Changing a minibinder against a cyclic nucleotide-binding domain-containing protein

The target is a cyclic nucleotide-binding domain-containing protein from Pseudomonadota, and the sequence used may be a single domain of it.

Target sequence: MTQQSIEDYLSTHAFFSELDKQSKKFLSDTAGVVNIKQGDVLFKLGTSADKFYLLKSGAISVQVPALEGPSLEIQKLKAGQMLGWSWLIPPYRWNFQARALEDSELLEFDGSIILAHCEEEPAFGYAVLKLFAGLMSERLDRARQKTMDQWEPAGFA

The site spans helices, strands and loops of the target, mixing hydrophobic residues such as I74, I89, F96 and M136 with polar ones such as S86 and N95. The binder is a 69-residue, three-helix minibinder that initially meets this surface mostly through helix 1.

Starting binder sequence: SMLAALYYMYQAELLREAVEKSEKLTESDKRAYRRALQVTYDQFESGDFTDEEREMFDALRDDIISRLR

Computed backbone of the complex, before any changes:
């Protein structure tokens, strides 16, 4: 994949398309393509987290390693979805592991380069961090709504 | 910070959802989930968060623990 084709892909993506052209170009210029085989581990729990990924094709399992038996799947990702959030927050270590469920192609972004650019270009930093915060907040809002409906006390406290 | 609170709650919510949807967890599975939750909790506890953020995380943690009894 060329860097232009990565930028074109980001422009059609549900979340990255909202970034301005300069920000998308910067992200695409820092990205690489990673191909992994079914069963391969993309990252392991406890190792340094300095990347994030966008699944272009295939399927990824986010897992808790089991002490005995197979790893426990906590999330299954499909094309168009992102993974890898631990690069944002100290201690910058993966809290889960990621394994390919089938042959997969991912875009790999260098989190260290992106964080450095956020400091150098505050407008870029605001746009990118707002995007990531929005993604996490949206998922939590859906979960909180379901949880609040379940836990809401009868009557007001 | 707000981003950090979102991150830790997101990590814990992944665990809560997985535990909620699981059928027939073995005792080994429950130990693995408890260890993963403890890692996230320890990182959260060491951070600087508001009372409201702490209450929200503690409620989520307690929910997960209750499902793993």
């Amino acid at each position: 994949m060329t860097q232009q084709s990565i930028e074109d892909y980001l422009s059609t993506h549900a979340f990255f398309s909202e970034l301005d052209k300069q920000s998308k170009k910067f992200l695409s210029d820092t990205a690489g393509v990673v191909n992994i085989k079914q069963g391969d581990v993309l990252f392991k729990l406890g190792t340094s987290a300095d990347k994030f990924y966008l699944l272009k094709s295939g399927a990824i399992s986010v897992q808790v390693p089991a002490l005995e038996g197979p790893s426990l799947e906590i999330q299954k990702l499909k094309a168009g979805q992102m993974l890898g959030w631990s690069w944002l927050i100290p201690p910058y270590r993966w809290n889960f592991q990621a394994r390919a469920l089938e042959d997969s192609e991912l875009l790999e972004f260098d989190g260290s380069i992106i964080l450095a650019h956020c400091e150098e270009e505050p407008a870029f930093g605001y746009a990118v961090l707002k995007l990531f915060a929005g993604l996490m907040s949206e998922r939590l809002d859906r979960a909180r709504q379901k949880t609040m409906d379940q836990w809401e006390p009868a009557g007001f406290a | 910070s707000m981003l950090a609170a979102l991150y830790y709650m997101y990590q814990a919510e992944l665990l809560r959802e997985a535990v909620e949807k699981s059928e027939k967890l073995t005792e080994s599975d429950k130990r693995a989930y408890r260890r993963a939750l403890q890692v996230t909790y320890d990182q959260f506890e060491s951070g600087d968060f508001t009372d409201e953020e702490r209450e929200m995380f503690d409620a989520l943690r307690d929910d997960i623990i209750s499902r793993l009894r």

All structures and outcomes here are computed predictions, not laboratory measurements. Each step changes the parent sequence, meaning the best binder so far, and is judged against it.

1. What does Y41F+R61H do, given that neither binder Y41 in helix 2 nor R61 in helix 3 has a steady contact with the target? Result: Predicted binding is improved, and both changes enter the parent sequence. F41 rests against target R144, while H61 lies against target N95 and hydrogen-bonds to its backbone. Binder Q11 also gains a hydrogen bond to target N95, and binder I65 meets target V64. The new contacts plausibly anchor helices 2 and 3, but neither change can be credited alone.

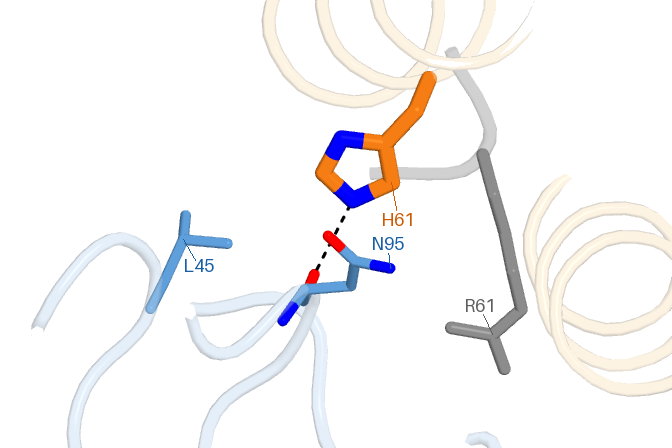
R61H near target L45 and N95, with the old binder overlaid on the new pose, the old side chain gray, the new one orange and target residues blue. In every panel, a dashed line is a polar contact in that particular model; the discussion ignores those that don't recur across predictions.

2. In helix 1, binder E17 touches target I74 and forms a salt bridge with target K146. Binder K21 hydrogen-bonds to the backbone of target E73 but sits near the like charge of K146. How does E17I+K21E fare? Result: Predicted affinity falls sharply. The binder shifts, I17 meets target A143, and E21 takes over the salt bridge. The new charge pair apparently cannot make up for the original contacts.

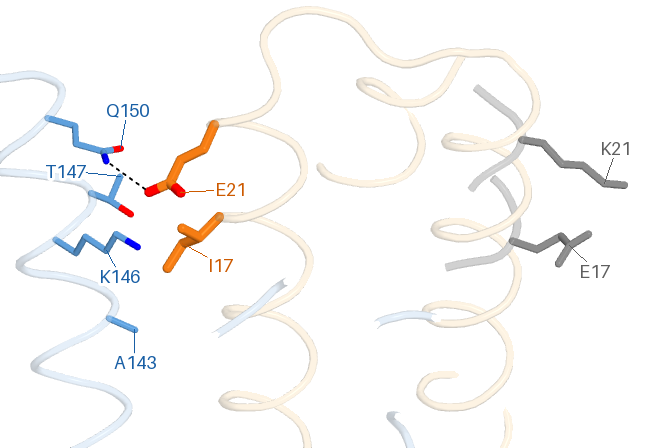
E17I+K21E with target A143, K146, T147 and Q150, the old binder overlaid on the new pose.

3. Binder Q11, in helix 1, hydrogen-bonds to target N95, as binder K21 does to the backbone of target E73. What follows from Q11N+K21E? Result: The predicted effect is strongly negative. N11 lies against target F96, and E21 only grazes target Q150. Asparagine may be too short to reach N95, and glutamate cannot donate a hydrogen bond as lysine does, so either change could contribute.

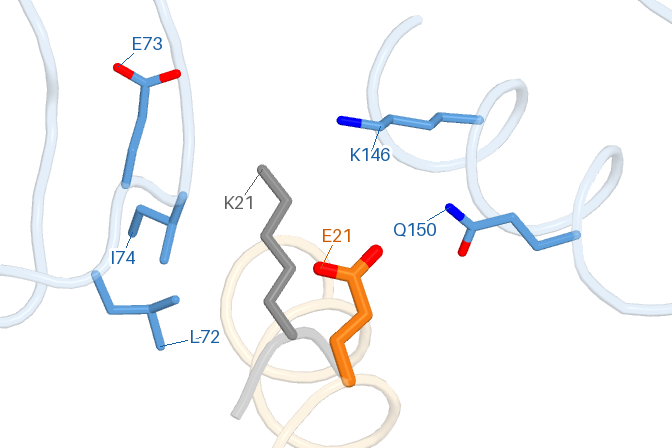
K21E with target L72, E73, I74, K146 and Q150.

4. What happens with R16L+E20G in helix 1, where binder R16 touches and hydrogen-bonds to target T147 and binder E20 has no steady partner? Result: Predicted binding is reduced. L16 still touches T147 without the hydrogen bond, G20 makes no lasting contact, and the binder moves, separating its E17 from target I74. Glycine may loosen the helix, though this step does not isolate it.

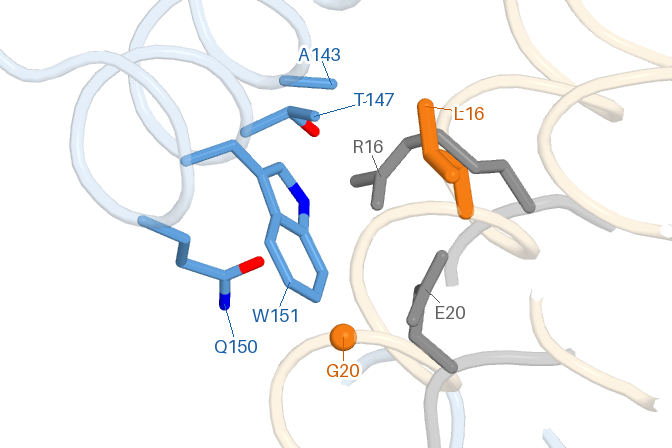
R16L+E20G with target A143, T147, Q150 and W151.

5. R16L+E17I puts hydrophobic side chains where binder R16 bonds to target T147 and binder E17 meets target I74 and K146. What is the effect? Result: Predicted affinity falls steeply. In a shifted pose, L16 only brushes T147, while I17 lies against target A143 and K146. Isoleucine can touch the lysine but cannot pair with its charge, a likely part of the cost.

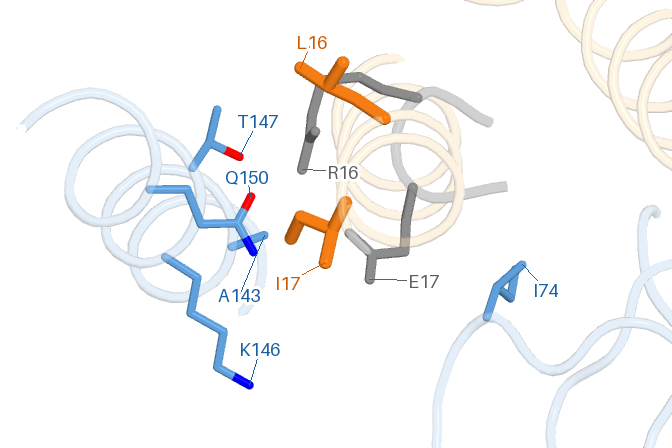
R16L+E17I with target I74, A143, K146, T147 and Q150.

6. How does E17I+E20G compare, replacing the binder glutamate that meets target I74 and K146 along with one that has no steady contact? Result: The predicted effect is negative. I17 moves onto target A143, G20 stays unengaged, and the repositioned binder loses the hydrogen bond from its Y10 to target R139. The missing salt bridge is again a plausible cause.

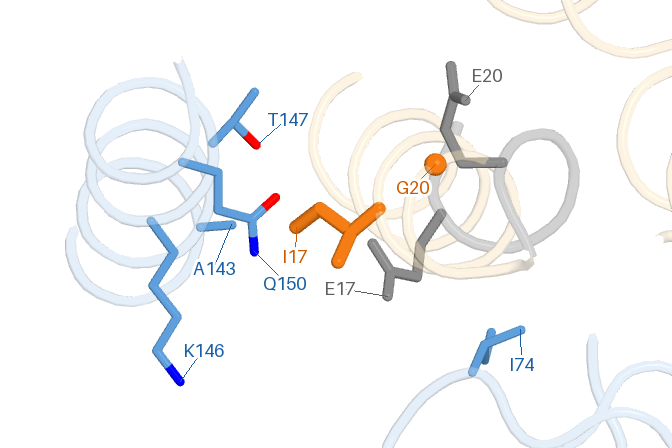
E17I+E20G with target I74, A143, K146, T147 and Q150.

7. Binder A12, in helix 1, makes no steady contact with the target. What does A12I do? Result: Predicted affinity rises, and A12I joins the parent sequence. I12 has no steady target partner either. Binder R16 loses its hydrogen bond to target T147, and binder I65 loses contact with target F96. The contacts do not explain the gain; better packing within the binder is one possibility.

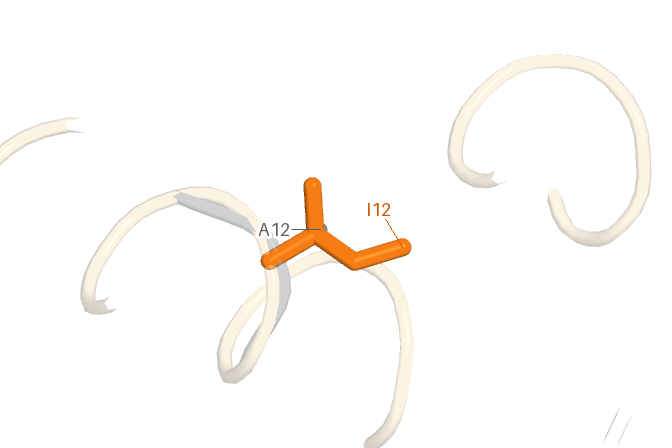
A12I, with no target residue near enough to be drawn.

8. What comes of H61Q, at the helix 3 histidine that touches target N95 and bonds to its backbone? Result: Predicted binding is reduced. Q61 still touches and hydrogen-bonds to N95, but no longer to its backbone. Binder Q11 loses its own bond to N95, and binder I65 trades target V64 for L45. The histidine ring may hold a geometry that flexible glutamine does not reproduce.

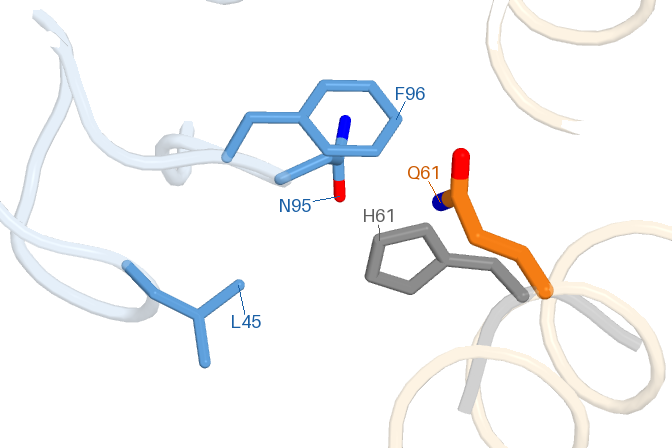
H61Q with target L45, N95 and F96.

9. Binder E17 still lies against target I74 and pairs with target K146. What does E17I do by itself? Result: Predicted binding is greatly reduced. I17 settles on target A143, and the pose shifts, taking binder L14 off target F96 and binder L3 off target L88 and F132. This single change suggests that the glutamate helps position the whole of helix 1.

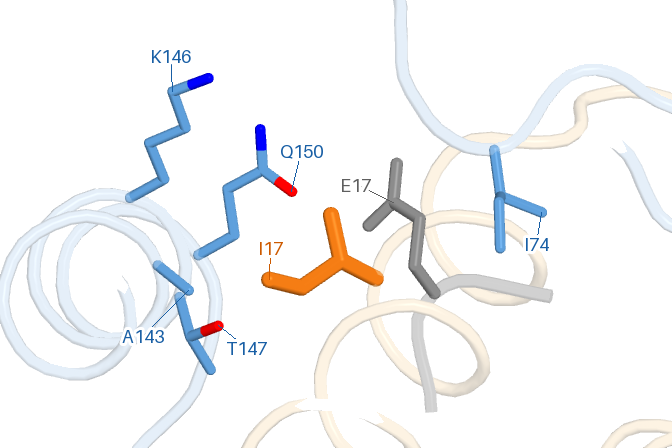
E17I with target I74, A143, K146, T147 and Q150.

10. In helix 1, binder E13 rests against target A143 and R144, while binder R16 now only grazes target T147. How does E13M+R16L fare? Result: Predicted binding is essentially unchanged, so the parent sequence stays. M13 keeps both contacts and adds T147, L16 meets target T147 and W151, and binder E45 forms a salt bridge with R144. Hydrophobic side chains seem tolerated here, but the added contacts bring no clear predicted benefit.

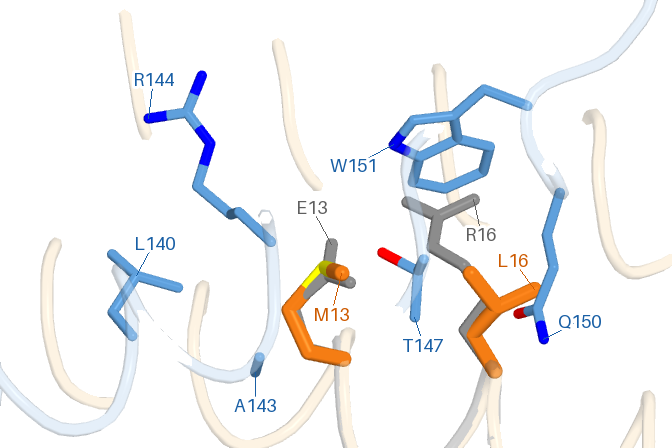
E13M+R16L with target L140, A143, R144, T147, Q150 and W151.

11. With I12 now in the binder, what does E17I+K21E do, where E17 meets target I74 and K146 and K21 bonds to the backbone of target E73? Result: The predicted effect is again strongly negative. I17 touches target A143 and E21 pairs with K146, yet the pose shifts and binder L3 and L14 lose the same contacts as in step 9. Where the salt bridge sits along the helix appears to matter.

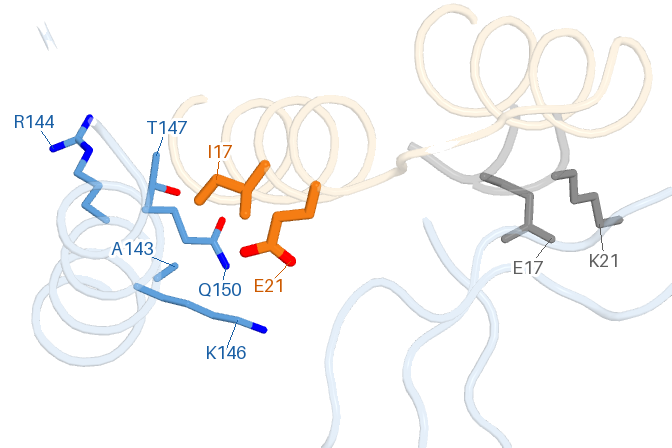
E17I+K21E with target A143, R144, K146, T147 and Q150, the old binder overlaid on the new pose.

12. Binder D58, in helix 3, only brushes target P91. What follows from D58Y? Result: Predicted affinity falls. Y58 finds no steady partner, and the binder shifts, losing the bond from its Q11 to target N95 and the contacts of its L3 with target L88 and F132. A bulky ring may fit poorly near this target loop, though the local contacts offer no clear explanation.

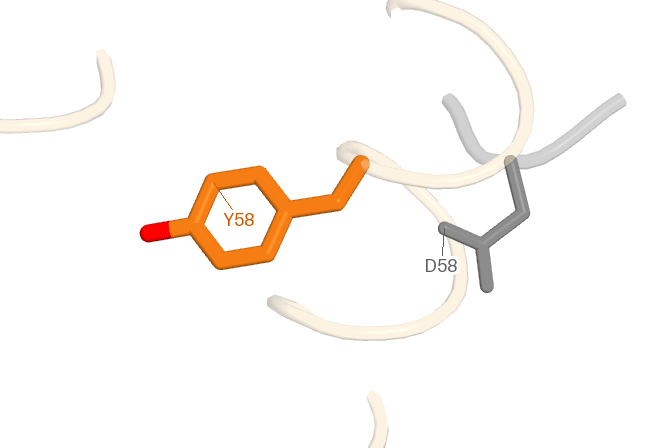
D58Y, the old binder overlaid on the new pose, with no target residue near enough to be drawn.

13. What does R16L do alone, when binder R16 makes only a glancing contact with target T147? Result: The predicted effect is about neutral, and the change is not kept. L16 lies against target T147 and W151, and binder E45 again pairs with target R144. The arginine seems dispensable in this parent sequence, hinting that the accompanying changes drove the losses in steps 4 and 5, although those preceded A12I.

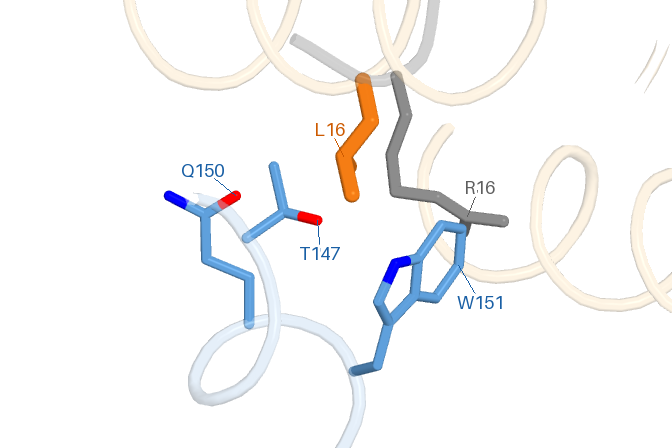
R16L with target T147, Q150 and W151.

14. Binder E20 now lightly touches target W151, and binder E17 holds target I74 and K146. How does E17I+E20G fare in this parent sequence? Result: Predicted binding is reduced. I17 meets target A143, G20 grazes target Q150, and the shifted binder loses the bond from its Y10 to target R139. Losing E17 probably drives the drop; the contacts do not explain why it is smaller than with E17I alone.

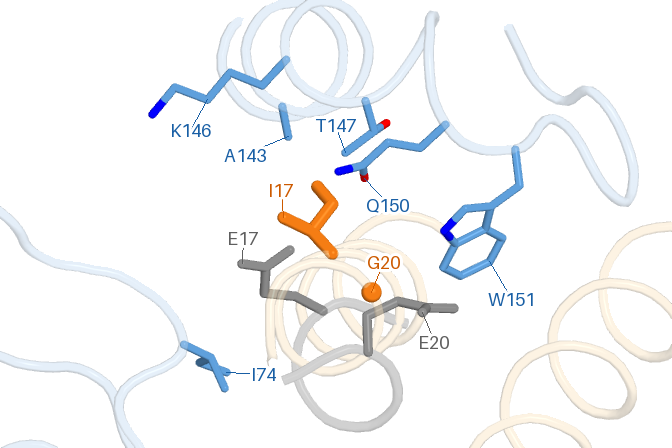
E17I+E20G with target I74, A143, K146, T147, Q150 and W151.

15. What is the effect of Q11A, at the binder glutamine that hydrogen-bonds to target N95? Result: Predicted affinity falls. A11 touches target F96, and the binder moves, drawing its L14 away from F96. Alanine has no side-chain amide, so this and step 3 suggest that position 11 needs a polar group with enough reach for N95.

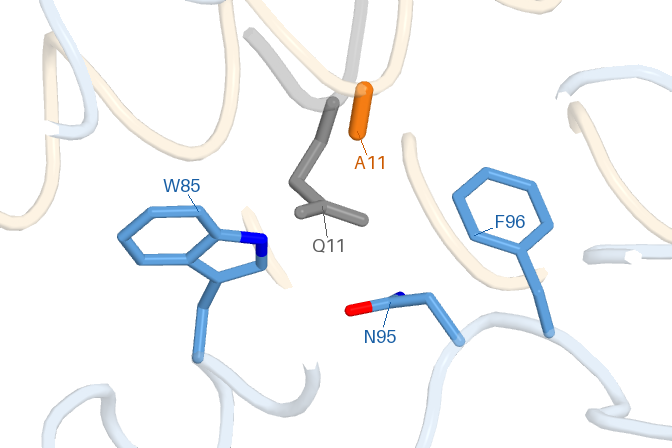
Q11A with target W85, N95 and F96.

16. Binder E13 lies against target A143 and R144, and binder E20 skims target W151. What does E13M+E20G do? Result: Predicted binding is greatly reduced. M13 keeps both contacts and adds target L140, while G20 has no steady partner. The pose shifts, parting binder Q11 from target N95 and binder L14 from target F96. Since M13 is tolerated alongside L16, helix loosening by glycine is a reasonable suspect, though the combination itself may matter.

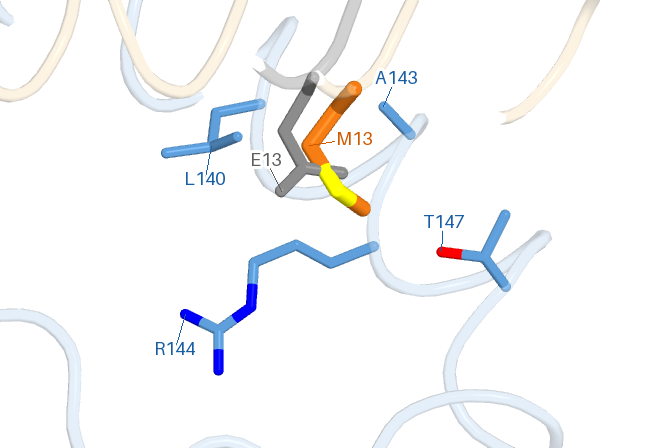
E13M with target L140, A143, R144 and T147.

The best design is the parent sequence established in step 7, carrying A12I+Y41F+R61H. Its predicted binding is greatly improved over the start, and its interface is modelled with confidence.

Final binder sequence: SMLAALYYMYQIELLREAVEKSEKLTESDKRAYRRALQVTFDQFESGDFTDEEREMFDALHDDIISRLR

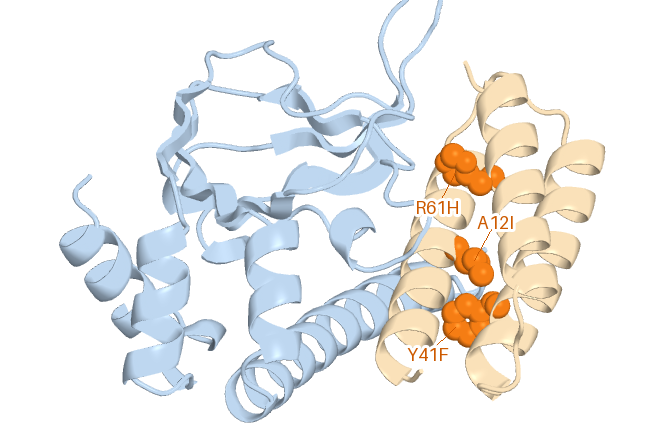
The final complex, with the target pale blue, the binder pale orange and side chains that differ from the start as orange spheres.

The predictions favor an interface carried by binder helix 1. Its L3, L6 and M9 supply hydrophobic side chains to the target helix bearing A133, M136 and L140, while binder L14 and L15 cover target F96. Binder Y7 and Y10 both lie against target W85, with Y7 hydrogen-bonding to target S86 and N95, and Y10 to target Q75 and R139. These positions are never varied, so their roles rest on modelled contacts alone.

Among the varied binder positions, the predictions most clearly favor glutamate at 17, facing target K146, followed by glutamine at 11 and histidine at 61, both bonding to target N95. Isoleucine is favored over alanine at 12 despite lacking a target contact. Phenylalanine at 41 and lysine at 21 fit the best design, though neither is tested alone, and position 16 accepts arginine or leucine. The predictions argue against isoleucine at 17, moving its negative charge to 21, shortening the side chain at 11 and placing tyrosine at 58. Every combination containing glycine at 20 also lowers predicted binding.